Side-chain preferences of a minibinder against S100-A10

The target is protein S100-A10 from Xenopus laevis, a member of the S100 family of small helical proteins. Its binding site is formed by several helices and adjoining loops, where a hydrophobic surface is bordered by polar and charged side chains.

The target sequence is: MVAPSELEHSMEKMLLTFHKFAGEKNYMNRDDLQKLLDSEFSEFLKNQNDPMTVDKIMKDLDDCRKGQVNFRSYCSLIAGLLIACNEYYVKHMKKR

The starting design is a 72-residue minibinder: SGKTEKERLASALRAATYLVKQAFGAEAFQSPEGRRVARRQARAYLSLNGPDAADLFSDEDLDAIFDRVLND

In silico complex, binder last:
């Protein structure tokens, strides 16, 4: 068996992090998402102070009108954040 | 469901934009330079759903999404 690359390991961690908060139901509710953001994105989000952010996110993720964040929606949120991080990286870290 | 593809994409973009605002601050969307960057980011995000997905949105459509996020 070949050991995973660092990238594959990071992807596994992202998957396992979702399931840590989703539990056996395989989706996150509002409180689960709040806990995930507080726990895993605390440094990234610590200086931004809108306590209603999760509620606003939940309203727009209503694919089934139940306030549920499935894995696809979690990946969608991460993709948006990563694209913004990449713009910062290109602008400030990667020189021409 | 009754929702169009554009409406589904707009909802997903708005949700992601709330998180981006939380991470980078409202100021990131307010200056002319920040707004241009936000539009580029949004089009990159939308294009993950296919090469034509971003074409469903004019700059005015994207600005309306950002303004809603900023004013909500």
């Amino acid at each position: 068996m070949v050991a995973p690359s660092e990238l594959e390991h990071s992807m596994e961690k992202m998957l396992l992090t979702f399931h840590k908060f989703a539990g056996e139901k395989n989706y996150m509710n509002r409180d689960d998402l709040q806990k995930l953001l507080d726990s895993e994105f605390s440094e990234f989000l610590k200086n931004q102070n809108d306590p209603m952010t999760v509620d606003k996110i939940m309203k727009d993720l209503d694919d089934c009108r139940k306030g549920q964040v499935n894995f696809r929606s979690y990946c969608s949120l991460i993709a948006g954040l990563l694209i913004a991080c990449n713009e910062y990286y290109v602008k400030h870290m990667k020189k021409r | 469901s009754g929702k169009t593809e554009k409406e589904r994409l707009a909802s997903a973009l708005r949700a992601a934009t709330y998180l981006v605002k939380q991470a980078f601050g409202a100021e990131a969307f307010q200056s002319p330079e920040g707004r241009r960057v936000a539009r580029r980011q949004a089009r990159a995000y939308l294009s993950l759903n296919g090469p034509d997905a971003a074409d469903l949105f004019s700059d005015e459509d994207l600005d309306a999404i950002f303004d809603r996020v900023l004013n909500d």

The binder's first helix lays Ala15, Leu19, Val20, Ala23 and Phe24 against a nonpolar patch that includes target Phe44, Ile57, Leu77, Leu81 and Ala84. Its third helix covers target Ile83 and Glu87. Each mutant carries one swap in the binder and is compared with the template, meaning the best design so far. All structures and outcomes here come from computational prediction, and none from experiment.

The swap of Gln22 to Leu ranks about level with the starting design, which remains the template. The glutamine, in the first helix, touches target Leu45, Gln48 and Thr53 and hydrogen bonds to Thr53 and the Gln48 backbone. Leucine keeps these neighbours and bonds to Gln48 through its own backbone, so the lost bond to Thr53 appears dispensable.

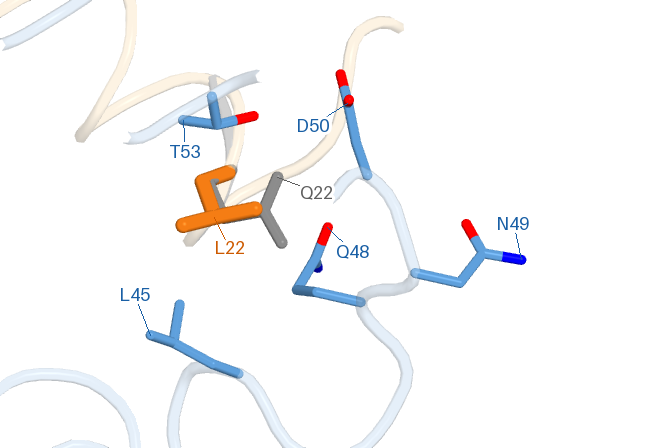
Binder Gln22 (gray) to Leu (orange), with target Leu45, Gln48 and Thr53 in blue. Throughout, dashed lines are the polar contacts of just the one model drawn; the text goes by what most predictions agree on, which may be fewer bonds.

Changing Arg40 to Asn, in the third helix, is predicted to be tolerated but brings no gain. The shorter side chain gives up the salt bridge to target Glu87 and finds no lasting partner. A new bridge between binder Arg68 and target Asp60 may offset the loss.

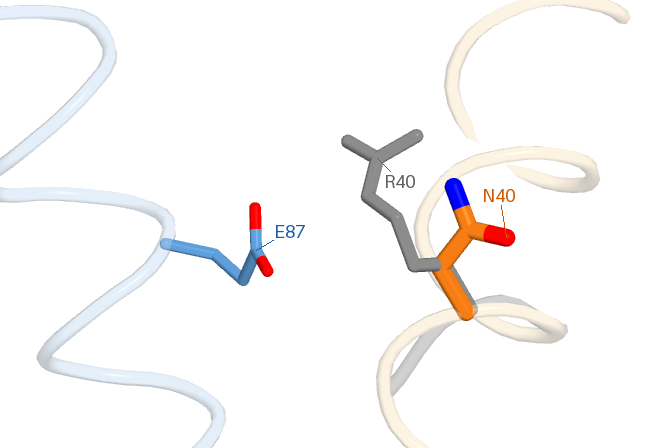
Arg40 to Asn, shown with target Glu87.

The Gln22 to Tyr mutant ranks lower than the template. It cannot be placed reliably on the target, so its contacts are unknown. One possibility is that a rigid aromatic ring fits poorly where glutamine lies among target Leu45, Gln48 and Thr53.

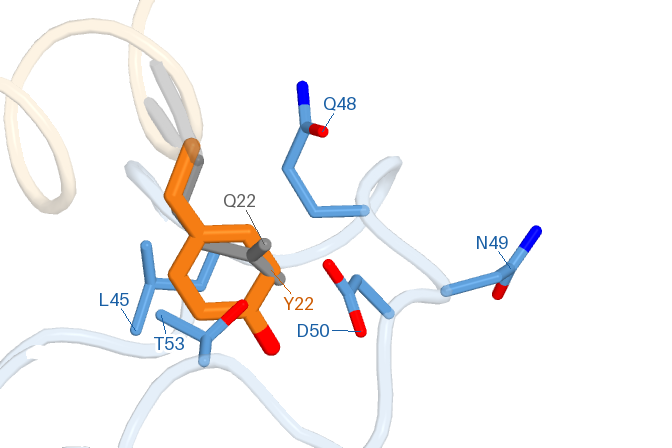
Gln22 to Tyr, shown with target Leu45, Gln48 and Thr53.

Swapping Ala12 to Glu is predicted to boost binding slightly, and this mutant becomes the template. The alanine, in the first helix, only grazes target Ser76, whereas glutamate reaches target Arg72 and forms a salt bridge. The hydrogen bond from binder Tyr45 to target Ser76 disappears, which may limit the benefit of the new charge pair.

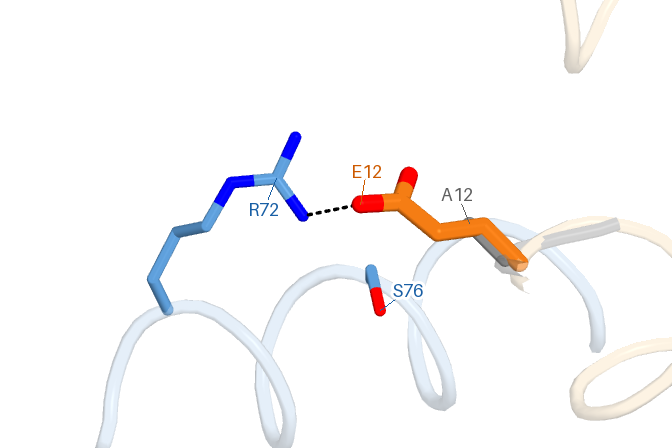
Ala12 to Glu, with target Arg72 and Ser76.

At the binder's C-terminus, Asp72 to Trp is predicted to destabilize the complex. Tryptophan retains the contact and backbone hydrogen bond with target Lys56 and also leans against target Lys59. Although polar contacts appear elsewhere, binder Ala15, Leu19 and Gln22 separate from target Ile57, Leu37 and Leu45, respectively. The added surface contact may come at the price of a less well seated first helix.

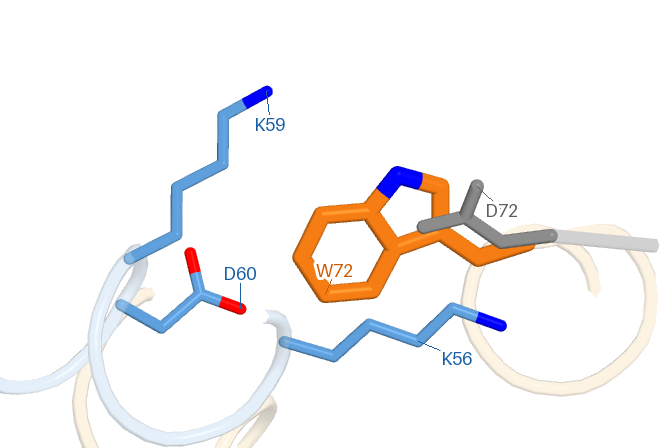
Asp72 to Trp, with target Lys56, Lys59 and Asp60.

The Tyr18 to Trp mutant is expected to be a slightly weaker binder. Either ring rests against target Lys56, and tryptophan adds a hydrogen bond to target Asp60. However, binder Ala15 loses target Ile57, and binder Leu19 loses target Leu37 and Leu45. The larger ring may shift the first helix enough to outweigh its new bond.

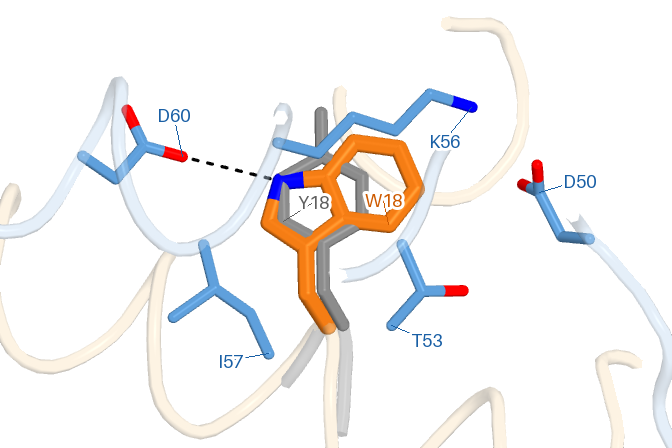
Tyr18 to Trp, with target Lys56, Ile57 and Asp60.

Swapping Gln22 to Met leaves the ranking essentially unchanged, and the template stays. Methionine lies against target Leu45, Asn49 and Thr53 without glutamine's hydrogen bond to Thr53. As with leucine, the result suggests that this position does not need a polar side chain.

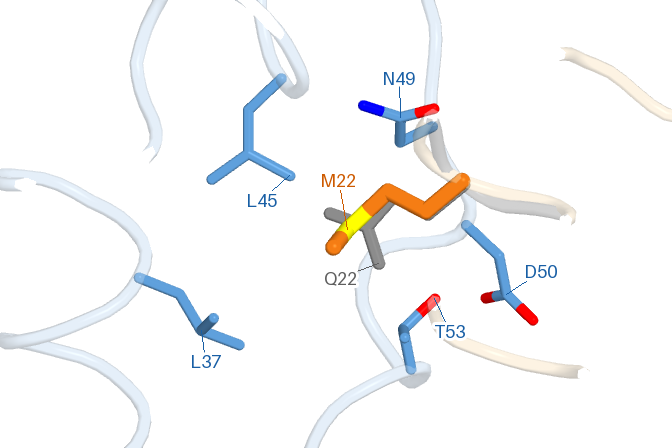
Gln22 to Met, with target Leu45, Asn49 and Thr53.

Ala23 to Ser is predicted to diminish binding slightly. Serine preserves alanine's contact with target Phe44 and adds a hydrogen bond to that residue's backbone, while binder Gln22 parts from target Leu45. A hydroxyl must shed water to enter a largely nonpolar site, and the new bond may not repay that cost.

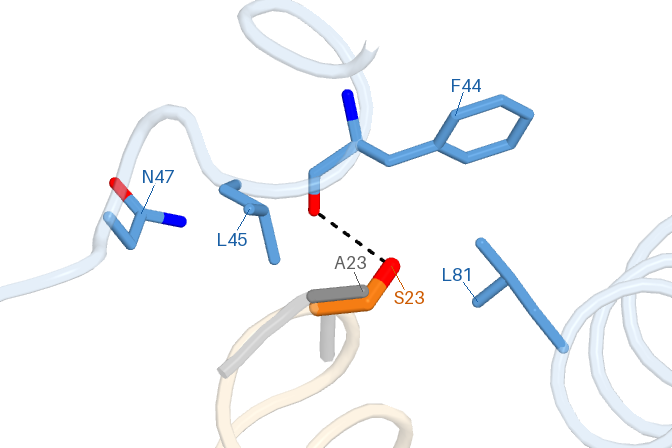
Ala23 to Ser, with target Phe44, Leu45, Asn47 and Leu81.

The Tyr18 to Arg mutant ranks higher and takes over as the template. Where tyrosine rests on target Lys56, arginine runs along both Lys56 and Ile57 and forms a salt bridge with target Asp60. This pairing apparently outweighs the nearby positive charge of Lys56. Since tryptophan also bonds to Asp60 without benefit, charge and flexibility are the likelier sources of the gain.

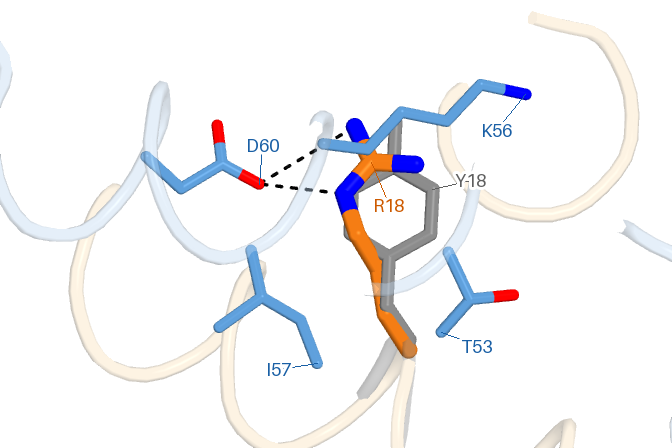
Tyr18 to Arg, with target Lys56, Ile57 and Asp60.

Changing Ala23 to Ile is predicted to be damaging. In the current template, alanine makes a backbone hydrogen bond to target Asn47. Isoleucine instead contacts target Phe44 and Leu81, while binder Leu19 loses target Leu37, Leu45 and Leu81. The chemistry suits this nonpolar patch, but the extra bulk may prop Leu19 away from it.

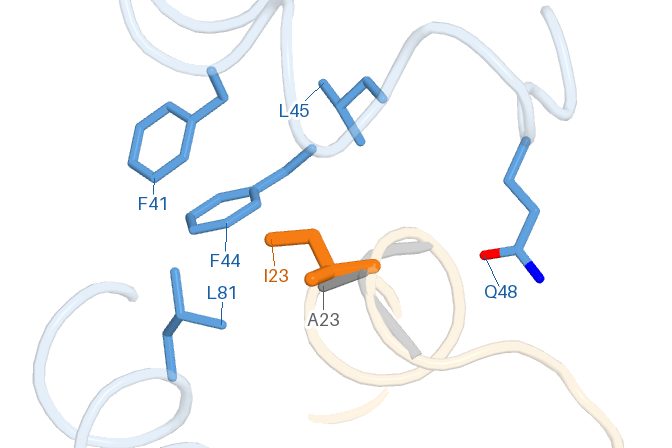
Ala23 to Ile, with target Phe44, Leu45 and Leu81.

Ser11 to His makes no appreciable difference to the ranking and is not retained. Serine, in the first helix, only brushes target Asp60 and Asp63, whereas histidine hydrogen bonds to the Asp60 backbone. Meanwhile, a salt bridge between binder Lys3 and target Asp63 is lost, so the changes may cancel.

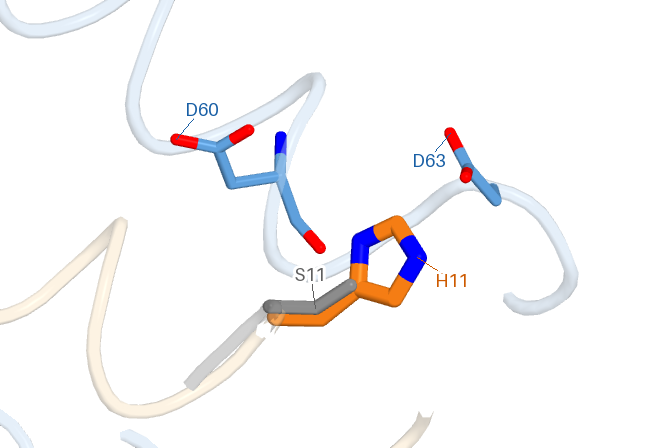
Ser11 to His, with target Asp60 and Asp63.

With Leu19 to Trp, the design is expected to be a far weaker binder. Leucine sits among target Leu37, Leu45, Leu77 and Leu81, in the middle of the hydrophobic surface. Tryptophan loses Leu45 and extends to target Leu33, Leu36 and Phe41. Contacts rearrange elsewhere too, with binder Gln22 and Tyr45 no longer resting on target Gln48 and Ala79. The indole probably distorts the fit, even though it touches more of the target.

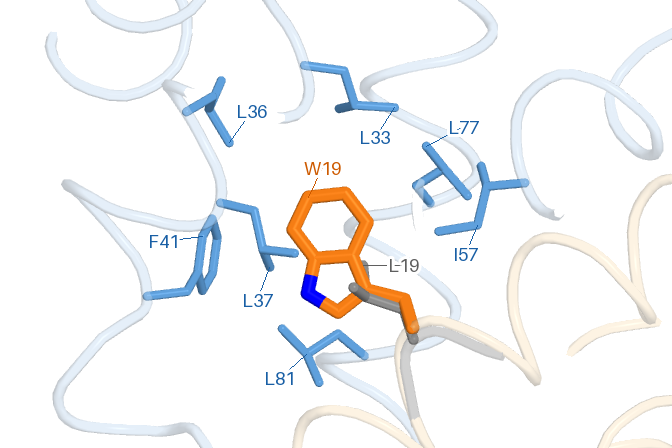
Leu19 to Trp, with target Leu33, Leu36, Leu37, Phe41, Leu77 and Leu81.

In the binder's N-terminal loop, Lys3 to His is predicted to be neutral, leaving the template as it is. Lysine forms a salt bridge with target Asp63, which histidine scarcely reaches. This peripheral charge pair seems to contribute little.

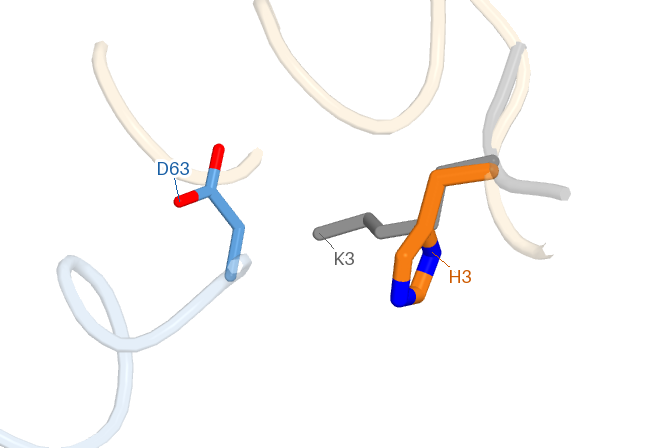
Lys3 to His, shown with target Asp63.

The Ala16 to Tyr mutant ranks far lower. Alanine, in the first helix, makes only glancing contact with target Ser76, Leu77 and Gly80, and the mutant yields no trustworthy bound arrangement. A plausible reading is that the binder and target helices pass too closely here to admit a ring. Sparse contact need not mean spare room.

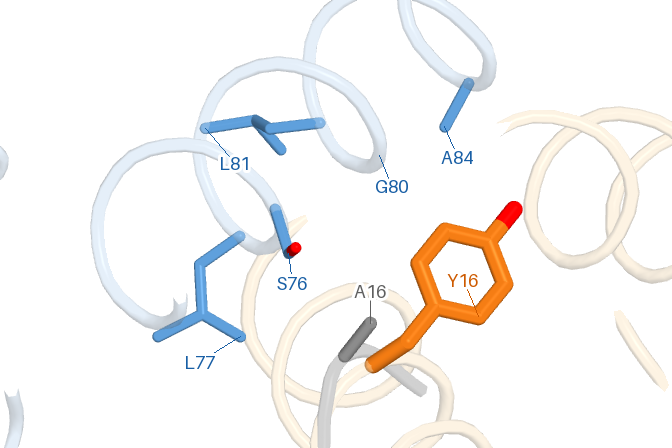
Ala16 to Tyr, with target Ser76, Leu77 and Gly80.

Swapping Gln22 to Ala is predicted to stabilize the complex, giving a new template. Alanine touches only target Gln48, relinquishing Leu45 and Thr53, and binder Leu19 loses target Leu37. These losses do not explain the gain. A small residue that favors helix formation may settle more easily beside the target loop, which would fit the neutral leucine and methionine and the unfavorable tyrosine, although those swaps belong to earlier templates.

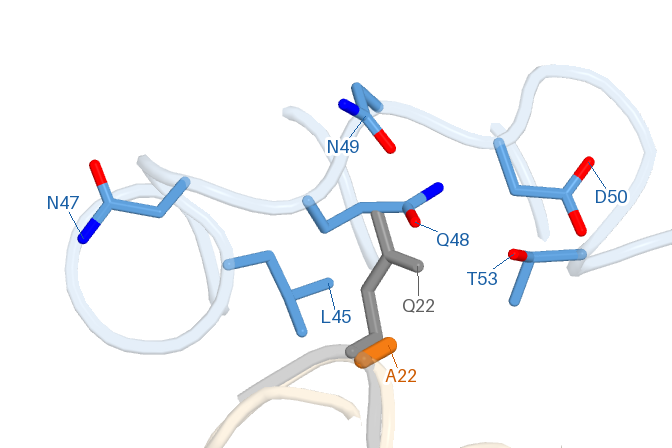
Gln22 to Ala, with target Leu45, Gln48 and Thr53.

In the third helix, Gln41 to His is predicted to diminish binding. Glutamine lies across target Ile83, Ala84 and Glu87, while histidine keeps Ala84 and Glu87 but misses Ile83. Binder Leu48 picks up contact with Ile83, apparently without making up the difference. The flexible glutamine may follow this helical surface better than a ring can.

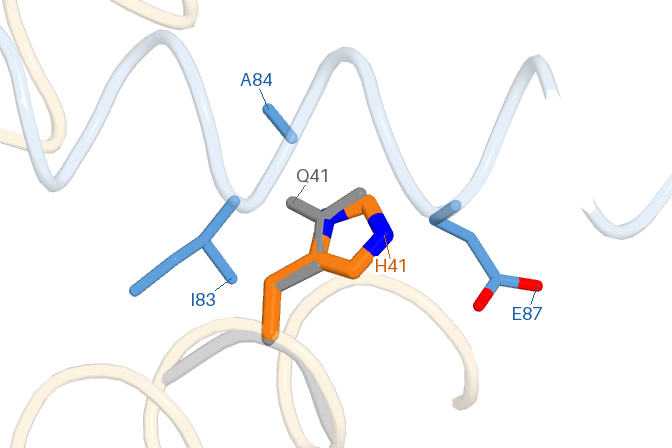
Gln41 to His, with target Ile83, Ala84 and Glu87.

Lys21 to His ranks on a par with the template and is not carried forward. Neither side chain has a persistent partner on the target, which is consistent with the lack of effect despite some new contacts nearer the binder's N-terminus.

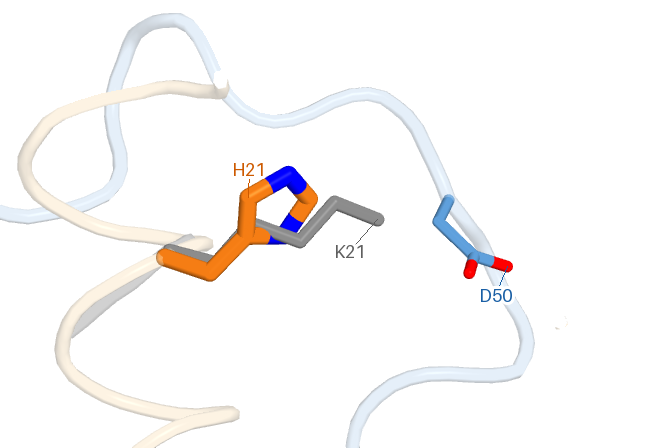
Lys21 to His, shown with target Asp50.

The Glu12 to Asp swap is predicted to be tolerated, without displacing the template. Aspartate keeps the salt bridge to target Arg72 and hydrogen bonds to the backbone of target Asp62, but it also approaches the like charge of target Asp63. New bridges from binder Arg8 to those aspartates bring no net gain. Either acid seems adequate as a partner for Arg72.

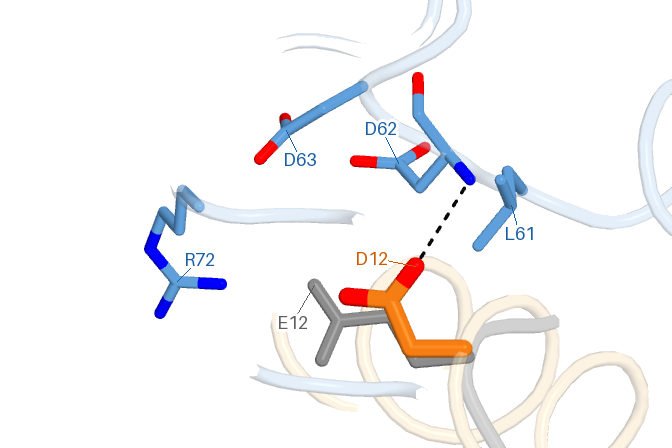
Glu12 to Asp, with target Asp62, Asp63 and Arg72.

Ala23 to Val is predicted to be slightly advantageous, and the swap is kept. Valine maintains alanine's contact with target Phe44 and adds target Leu81, with no contacts lost elsewhere. Isoleucine reaches the same residues but disturbs binder Leu19, which suggests a narrow size limit. The comparison is imperfect, because isoleucine sits next to binder Gln22 and valine next to Ala22.

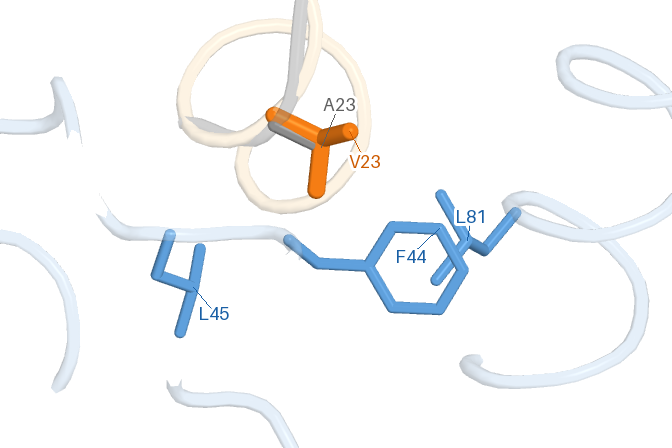
Ala23 to Val, with target Phe44, Leu45 and Leu81.

The best design overall combines Ala12 to Glu, Tyr18 to Arg, Gln22 to Ala and Ala23 to Val. It ranks far higher than the starting design, and its interface is predicted with confidence.

Its sequence is: SGKTEKERLASELRAATRLVKAVFGAEAFQSPEGRRVARRQARAYLSLNGPDAADLFSDEDLDAIFDRVLND

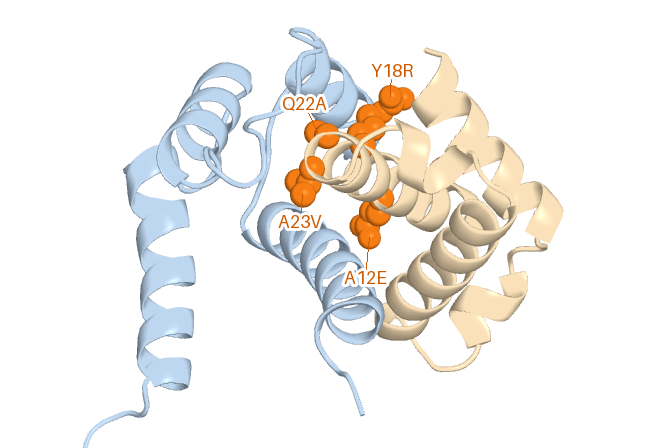
The final complex, with the target in pale blue, the binder in pale orange and the side chains that differ from the start as orange spheres.

Against this target, the predictions favor a first helix with closely sized nonpolar side chains at its centre. Binder Leu19 meets target Leu77 and Leu81, Val23 meets target Phe44 and Leu81, and the unvaried Ala15, Val20 and Phe24 complete the face. Alanine is preferred at binder positions 16 and 22. Around this centre, the predictions favor complementary charges, with an acid at binder position 12 for target Arg72 and an arginine at position 18 that joins binder Arg14 at target Asp60. On the third helix, glutamine at position 41 suits the target surface from Ile83 to Glu87, while the salt bridges of binder Lys3 and Arg40 each appear replaceable.

The predictions weigh most heavily against large aromatic residues at binder positions 16 and 19. They also disfavor tyrosine at 22, isoleucine at 23, histidine at 41 and tryptophan at 72, and more mildly serine at 23 and tryptophan at 18. Added contacts alone are a poor guide, as the favored side chains are those that match the local charge or fit the available space without apparent crowding.